Engineer: The target is a bacterial type II toxin-antitoxin mRNA interferase toxin of the RelE/StbE family.

Target sequence: MKIDFDRTFNKAYKKRIFQNAKLVANTRNKIALFKENRYHPLLNDHALEGKLSHLRAFSVTGDFRIVYYPVSEDHVLFLDIGTHNQVY

Starting antibody Fv, numbered sequentially along each chain: VH: EVQLVESGGGLVQPGGSLRLSCAASGFTDDDDDINWVRQAPGKGLEWVGEIMDDFEDTTTHYAESVKGRFTISRDDSKNSLYLQMNSLKTEDTAVYYCARLGDDDGDDEDPDEDDDPWGQGTTVTVSS VL: DIVMTQTPLSLSVTPGQPASISCKSSQSLIYFSYSTRLNWVLQKPGQSPQRLIYEFHKRLSGVPDRFSGSGSGTDFTLKISRVEAEDVGVYYCMQDFYLYTFGQGTKLEIK

Computed backbone of the complex, before any changes:
Amino acid sequence: MKIDFDRTFNKAYKKRIFQNAKLVANTRNKIALFKENRYHPLLNDHALEGKLSHLRAFSVTGDFRIVYYPVSEDHVLFLDIGTHNQVY
Amino acid sequence: EVQLVESGGGLVQPGGSLRLSCAASGFTDDDDDINWVRQAPGKGLEWVGEIMDDFEDTTTHYAESVKGRFTISRDDSKNSLYLQMNSLKTEDTAVYYCARLGDDDGDDEDPDEDDDPWGQGTTVTVSS
Amino acid sequence: DIVMTQTPLSLSVTPGQPASISCKSSQSLIYFSYSTRLNWVLQKPGQSPQRLIYEFHKRLSGVPDRFSGSGSGTDFTLKISRVEAEDVGVYYCMQDFYLYTFGQGTKLEIK
Repeated sequence: MKIDFDRTFNKAYKKRIFQNAKLVANTRNKIALFKENRYHPLLNDHALEGKLSHLRAFSVTGDFRIVYYPVSEDHVLFLDIGTHNQVY
Repeated sequence: EVQLVESGGGLVQPGGSLRLSCAASGFTDDDDDINWVRQAPGKGLEWVGEIMDDFEDTTTHYAESVKGRFTISRDDSKNSLYLQMNSLKTEDTAVYYCARLGDDDGDDEDPDEDDDPWGQGTTVTVSS
Repeated sequence: DIVMTQTPLSLSVTPGQPASISCKSSQSLIYFSYSTRLNWVLQKPGQSPQRLIYEFHKRLSGVPDRFSGSGSGTDFTLKISRVEAEDVGVYYCMQDFYLYTFGQGTKLEIK
């Protein structure tokens, strides 16, 4: 699984996640799980609706999630990370 | 104000190497995404590659036409980007620009976000 | 990879007349926040390129309001309501949804 990171994801990560060691650890653990099996039940991976149906999201912890674009079968682009209200 | 100046272009034989430089000034944000773009004589614009900070490290991306032959690097102490071009081909002949292509997600009312700098370009000619 | 296709590839326009350039992407450019990652870039003769439009419809500062962008997730249009001599050059659409891809360019000339 190849993961690329959009500049918007990098900014969101630095502002919302990086300063909290528990969120950093949770994010790293969920990204590792996503690389191993992106459809693992703990991720609750799902397509977004409507005009965003080309995008997907999975859970990091609690109300935090990662929004991504599936470039191909084994290649994804991470677009944003944050709580439900921050990413939607 | 942000300014970008390219240098290092010249005439080189096929199979040769060149290193281009992009001197950046006026940057206040370490996260800026600087790109190399080229334009062959009489042709359109072609993206070459980028260097950016990401999630945990610094990442580079390349167009398929140059992947494996070109390498982008950065020296933050000199505010400079480099494009190392190896195994050059005649189709690499172009004017090479460094440029900021994508906006940061700033407010629309920020006058500094209206500056979209491209360098003046440096010419690379690959010819026998 | 995201392919950007422009039509027409050249235009010859009488001053004061409208111009319209179409750009189609091979996939949706709608970003997760309902932002659309489509840009219009102009390269005037002998000059470096400059961006005119970002987020498919937003003008950069200093761009005249006779330039307007519109579109959907895959189909985009740049319109110039009344072409002026200074508008001569090559217009490119560019996606910044995933990496960067330019269209082929549309050369605008004055008759």

Analyst: All structures and outcomes here are predicted rather than measured, and real binding may differ.

Engineer: What comes of the first round, VH D54→T with VL I30→G and Y100→E?

Analyst: Computed binding holds level, so the starting design remains the reference. VH T54 rests against target F5, as the aspartate does. VL G30 gives up isoleucine's packing on target K51 and the backbone hydrogen bond to H54, apparently at little net cost. VL position 100 hardly engages the target either way.

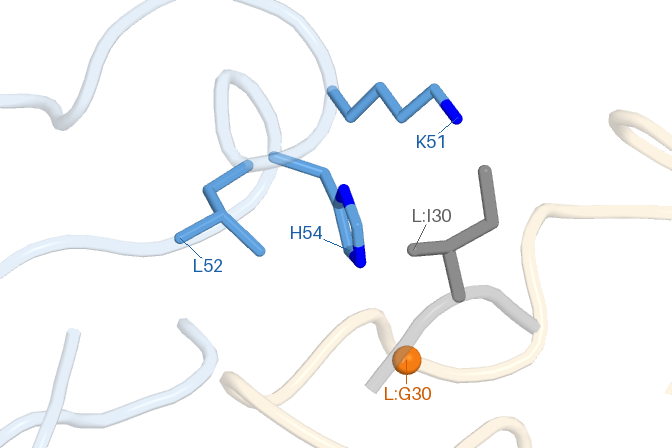
VL I30→G near target K51, L52 and H54, with the old side chain gray, the new orange and the target blue. Here and below, any dashes link polar atoms that lie close in one sampled model; a bond that most other predictions lack is treated as absent in the text.

Engineer: How about VH P111→D with VL Y31→F and S33→Q?

Analyst: This is predicted to strengthen binding and becomes the reference. In CDR-L1, losing the hydroxyl at position 31 removes hydrogen bonds to target D6, T8 and the L79 backbone, but the ring packs against those residues. VL Q33 newly grazes target Y88, while VH position 111 stays unengaged. No single replacement can take the credit.

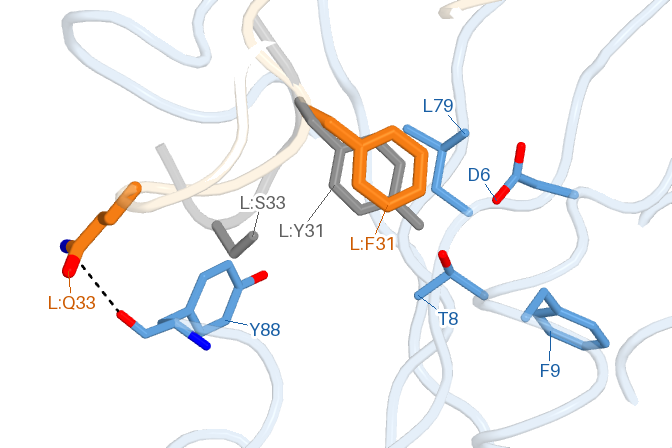
VL Y31→F and S33→Q with target D6, T8, F9, L79 and Y88.

Engineer: What does VH M52→W do in CDR-H2?

Analyst: It is predicted to destabilize the complex severely and is dropped. Methionine only brushes target F5, R7 and N10. Tryptophan may be too bulky here, but the variant cannot be placed reliably on the target, so the cause is uncertain.

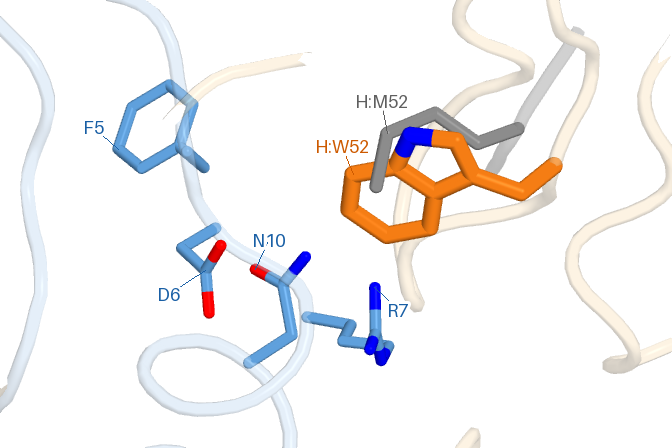
VH M52→W with target F5, D6, R7 and N10.

Engineer: And VH D32→N and D104→N with VL F31→L?

Analyst: Predicted binding is about the same, and the reference stands. Neither VH position holds a steady contact before or after. VL L31 keeps the packing on target L79 but loses D6 and T8, so a smaller hydrophobic group seems tolerable in this combination.

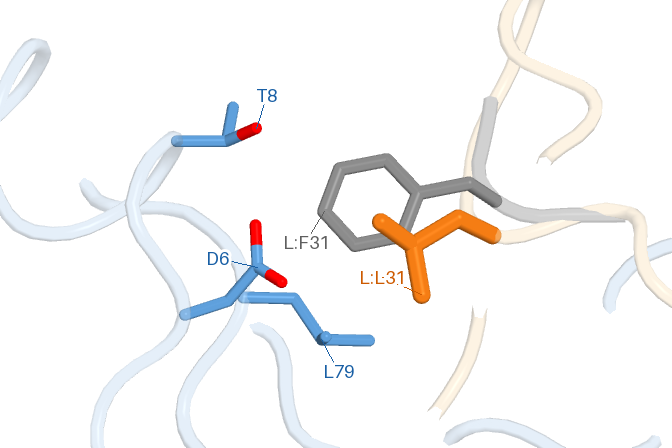
VL F31→L with target D6, T8 and L79.

Engineer: What about VH D105→A in CDR-H3?

Analyst: Computed binding hardly moves, so it is not kept. Neither residue has a lasting target contact, which probably explains why removing the charge matters little.

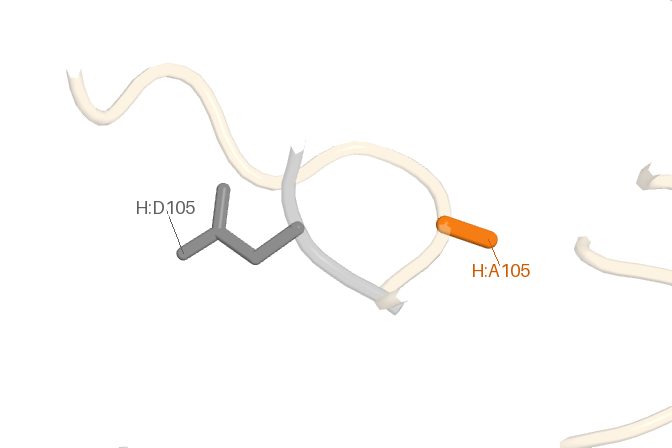
VH D105→A, with the old binder overlaid on the new pose and no target residue close enough to draw.

Engineer: And VH D53→Y in CDR-H2?

Analyst: It is expected to be a comparable binder, leaving the reference unchanged. Both residues merely skim target N10, and the added ring finds nothing to pack against.

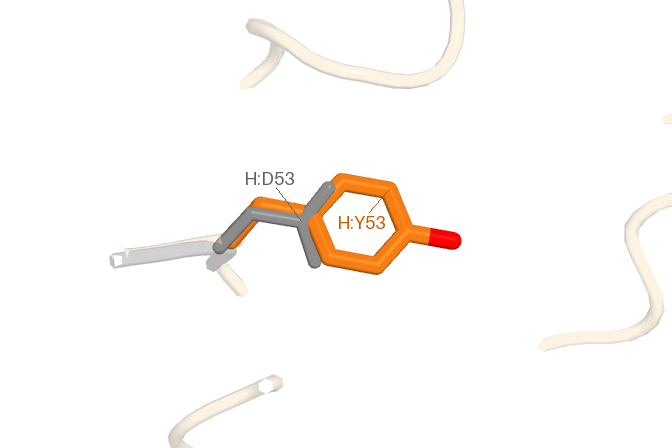
VH D53→Y, with no target residue close enough to draw.

Engineer: What happens with VL F32→T in CDR-L1?

Analyst: It is predicted to boost binding greatly and becomes the reference. Phenylalanine presses against target D80, whereas threonine lightly touches D80 and L52, and neighboring VL Q33 now packs against target Y88. A small polar group plausibly suits the acidic D80 better than a large hydrophobic ring, and may let the loop settle.

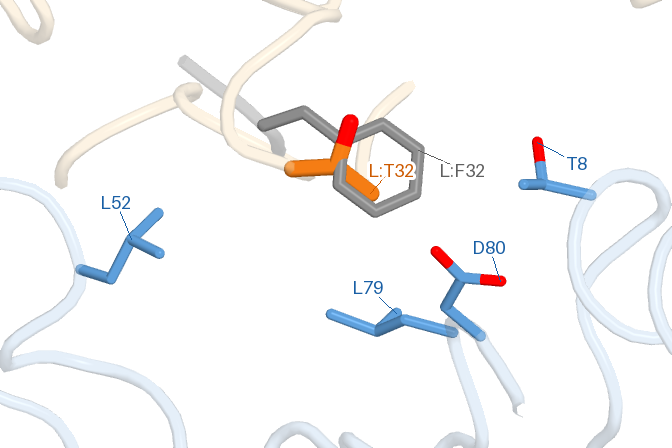
VL F32→T with target T8, L52, L79 and D80.

Engineer: How does VH G106→L fare in CDR-H3?

Analyst: Predicted binding stays level, so glycine remains. Leucine reaches target T8, K11 and A12 where glycine has no steady contact, and VH F55 gains packing on target I31. The contacts do not explain why this brings no benefit.

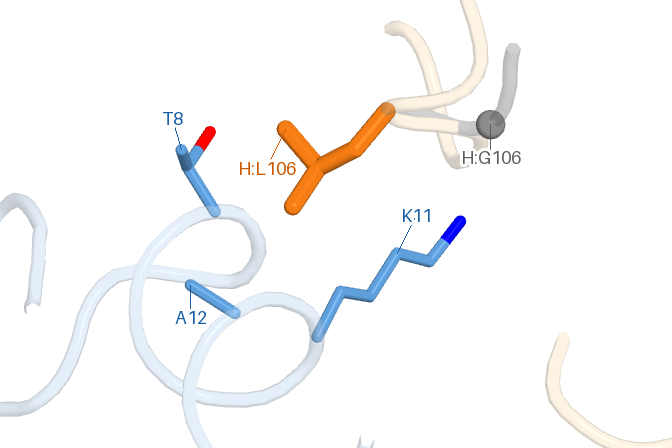
VH G106→L with target T8, K11 and A12.

Engineer: This round combines VH G102→Q with VL Q27→N and F97→I. What follows?

Analyst: Computed binding goes down sharply, and the set is discarded. The shorter VL N27 loses glutamine's hydrogen bond and packing with target Y69. In CDR-L3, I97 trades aromatic packing on target H54 and Y69 for glancing contacts. The salt bridge from VL D96 to target R7 also goes, as does VL Q33's packing on target Y88, while VH position 102 still grazes R7. Loosening around Y69 is a plausible cause, though no replacement is isolated.

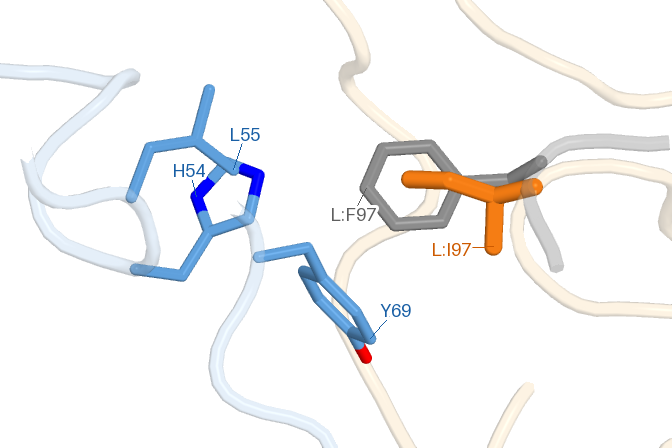
VL F97→I with target H54, L55 and Y69.

Engineer: What of VH D103→S and D104→F with VL F31→Y?

Analyst: Together they are predicted to diminish binding, so the reference holds. VH S103 retains the backbone hydrogen bond to target R7, but VH F104 exchanges a salt bridge with target K11 for packing. VL Y31 loses packing on target D6 without recovering its original hydrogen bonds. Either loss could contribute.

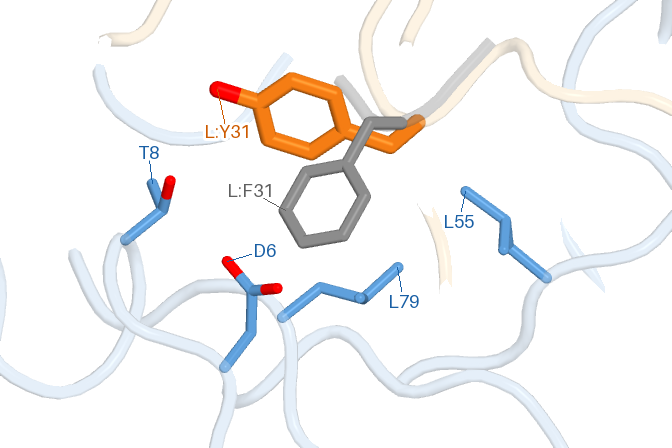
VL F31→Y with target D6, T8, L55 and L79.

Engineer: And VL Y34→G in CDR-L1?

Analyst: This is expected to be a stronger binder and is the new reference. Tyrosine only grazes target N85 and Q86, and glycine grazes Y88. The larger shifts are nearby: VL T32 now packs against target V67 and L79 and hydrogen-bonds to D80, although VL Q33 releases target Y88 and VL Y98 loses packing on target H75. Glycine's small size or flexibility may help the loop seat against the target's strands.

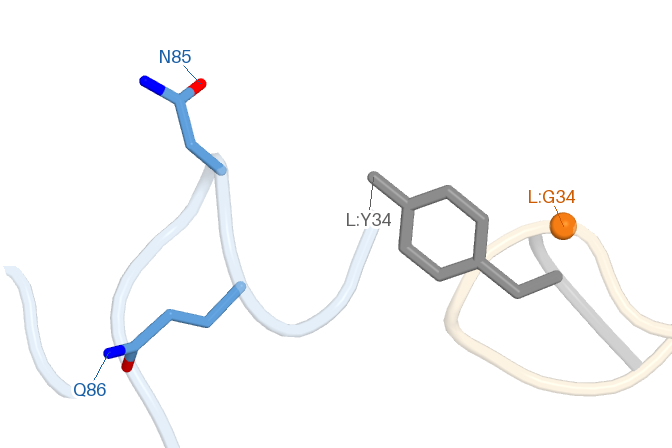
VL Y34→G with target N85 and Q86.

Engineer: What about VH G102→V with VL Q33→N and R37→K?

Analyst: The combination is predicted to weaken binding greatly and is dropped. VH V102 loses glycine's backbone hydrogen bond to target R7. VL Q33 hydrogen-bonds to target D80 and pairs backbones with V87, and the shorter asparagine does neither. VL K37 loses arginine's salt bridge to target D6 and hydrogen bond to T8. Target R7 also switches its salt bridge from VL D96 to VH D33. This round cannot separate those effects.

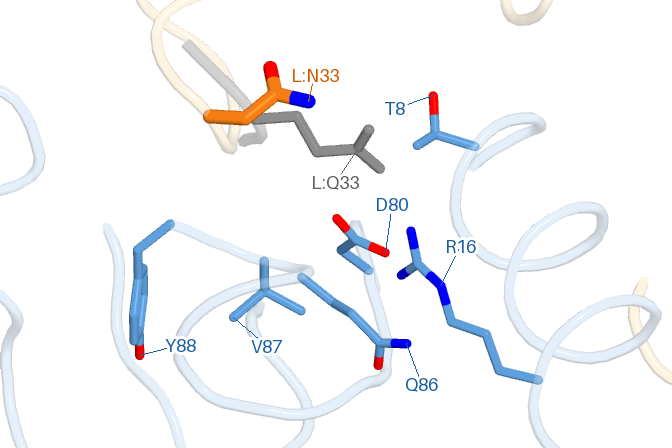
VL Q33→N with target T8, R16, D80, Q86, V87 and Y88.

Engineer: And VL Q33→W alone?

Analyst: It is expected to be a much weaker binder, so glutamine stays. Tryptophan lies against target V87 and Y88 but forfeits the hydrogen bonds to D80 and the V87 backbone. Extra bulk and contacts gained elsewhere apparently cannot replace that polar fit.

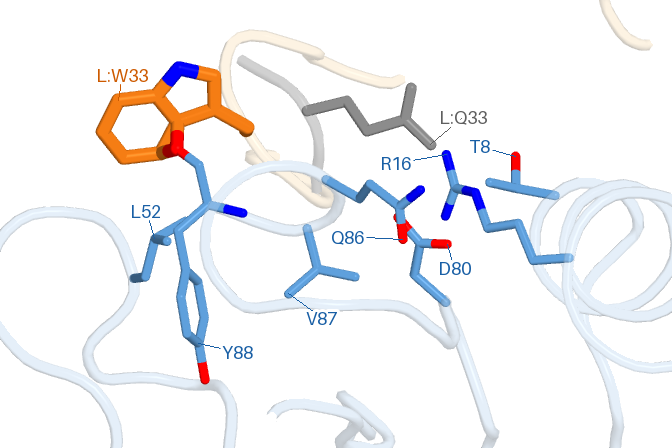
VL Q33→W with target residues including D80, Q86, V87 and Y88.

Engineer: How do VH D103→Y, VL Q27→L and VL T32→N fare together?

Analyst: Computed binding goes down, and none is kept. VL L27 packs against target Y69 but cannot supply glutamine's hydrogen bond. VL N32 loses threonine's hold on target V67, L79 and D80, and VL Q33 loses its hydrogen bonds. These losses seem to outweigh the gains, which include a backbone hydrogen bond between VH Y103 and target R7.

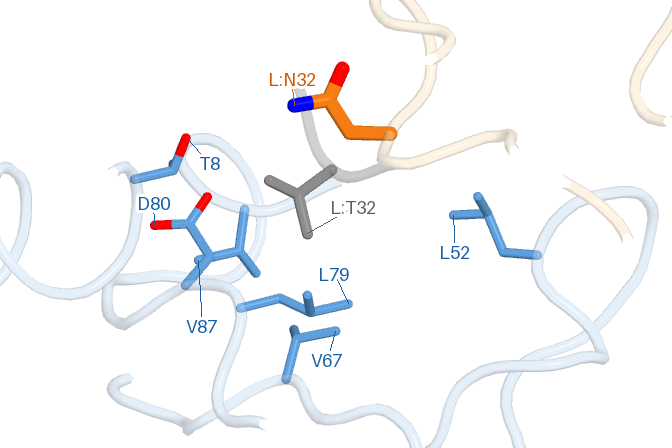
VL T32→N with target T8, L52, V67, L79, D80 and V87.

Engineer: What does VL Y98→W do in CDR-L3?

Analyst: The complex is predicted to be about as stable, so tyrosine stays. Both rings rest on target V71 and L77, and tryptophan also reaches D4 and H75. This strand surface appears to accept a larger aromatic without rewarding it.

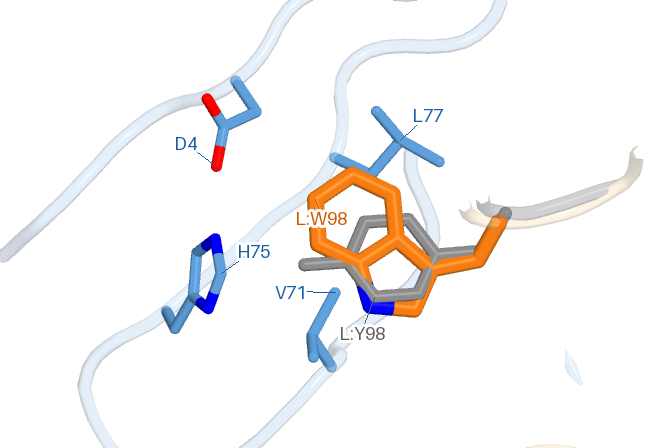
VL Y98→W with target D4, V71, H75 and L77.

Engineer: And VH D103→V and D105→S with VL R37→K?

Analyst: Computed binding is essentially unchanged, and the reference stands. VH V103 gains a backbone hydrogen bond to target R7, and VH S105 loses a faint touch on target K11. VL K37 again gives up the bonds to target D6 and T8, and R7 again switches partners. That hints that VH G102→V or VL Q33→N drives the earlier drop, though the VH replacements here might compensate for lysine.

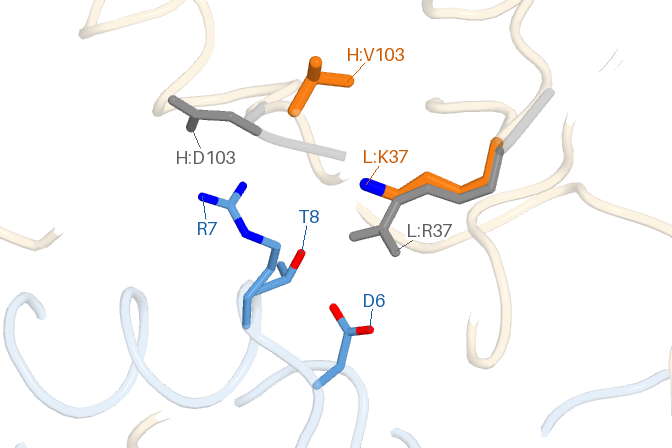
VL R37→K and VH D103→V with target D6, R7 and T8.

Engineer: Which design is best overall?

Analyst: The one carrying VH P111→D and VL Y31→F, F32→T, S33→Q and Y34→G. It is expected to be a far stronger binder than the start, and its interface is modelled with confidence.

Final sequence: VH: EVQLVESGGGLVQPGGSLRLSCAASGFTDDDDDINWVRQAPGKGLEWVGEIMDDFEDTTTHYAESVKGRFTISRDDSKNSLYLQMNSLKTEDTAVYYCARLGDDDGDDEDDDEDDDPWGQGTTVTVSS VL: DIVMTQTPLSLSVTPGQPASISCKSSQSLIFTQGSTRLNWVLQKPGQSPQRLIYEFHKRLSGVPDRFSGSGSGTDFTLKISRVEAEDVGVYYCMQDFYLYTFGQGTKLEIK

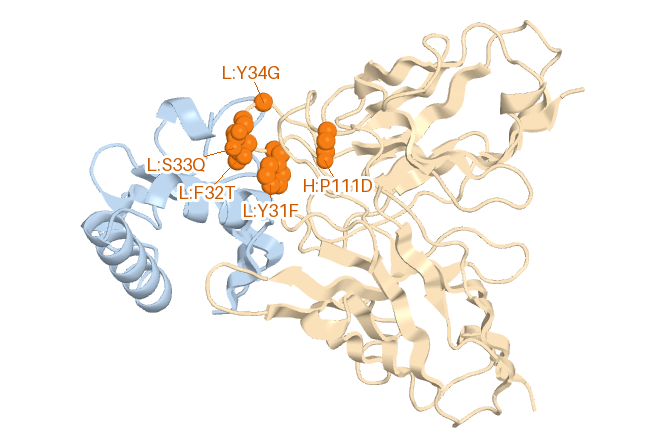
The final complex, with the target pale blue, the binder pale orange and side chains that differ from the start as orange spheres.

Engineer: What does this target want from a binder?

Analyst: The predictions favor a compact CDR-L1: hydrophobic VL F31 against target L79, small polar VL T32 and hydrogen-bonding VL Q33 at target D80, and glycine at VL position 34.

Around that loop, the favored design keeps the VL Q27 amide and VL F97 ring on target Y69, and an aromatic at VL position 98 over target V71 and L77. VH F55 sits among target F5, F9, Y13 and I31, though no round varies it, and VH G102 makes a backbone hydrogen bond with target R7. VH E56, VL R37 and VL D96 complement the charges of target R28, D6 and R7 respectively, although the VL bridges appear dispensable in one combination.

The predictions disfavor phenylalanine at VL position 32, tryptophan at VL position 33 or VH position 52, and combinations that loosen the hold on target Y69 or D80. They tend to reward close polar fit around D80 over simply adding bulk.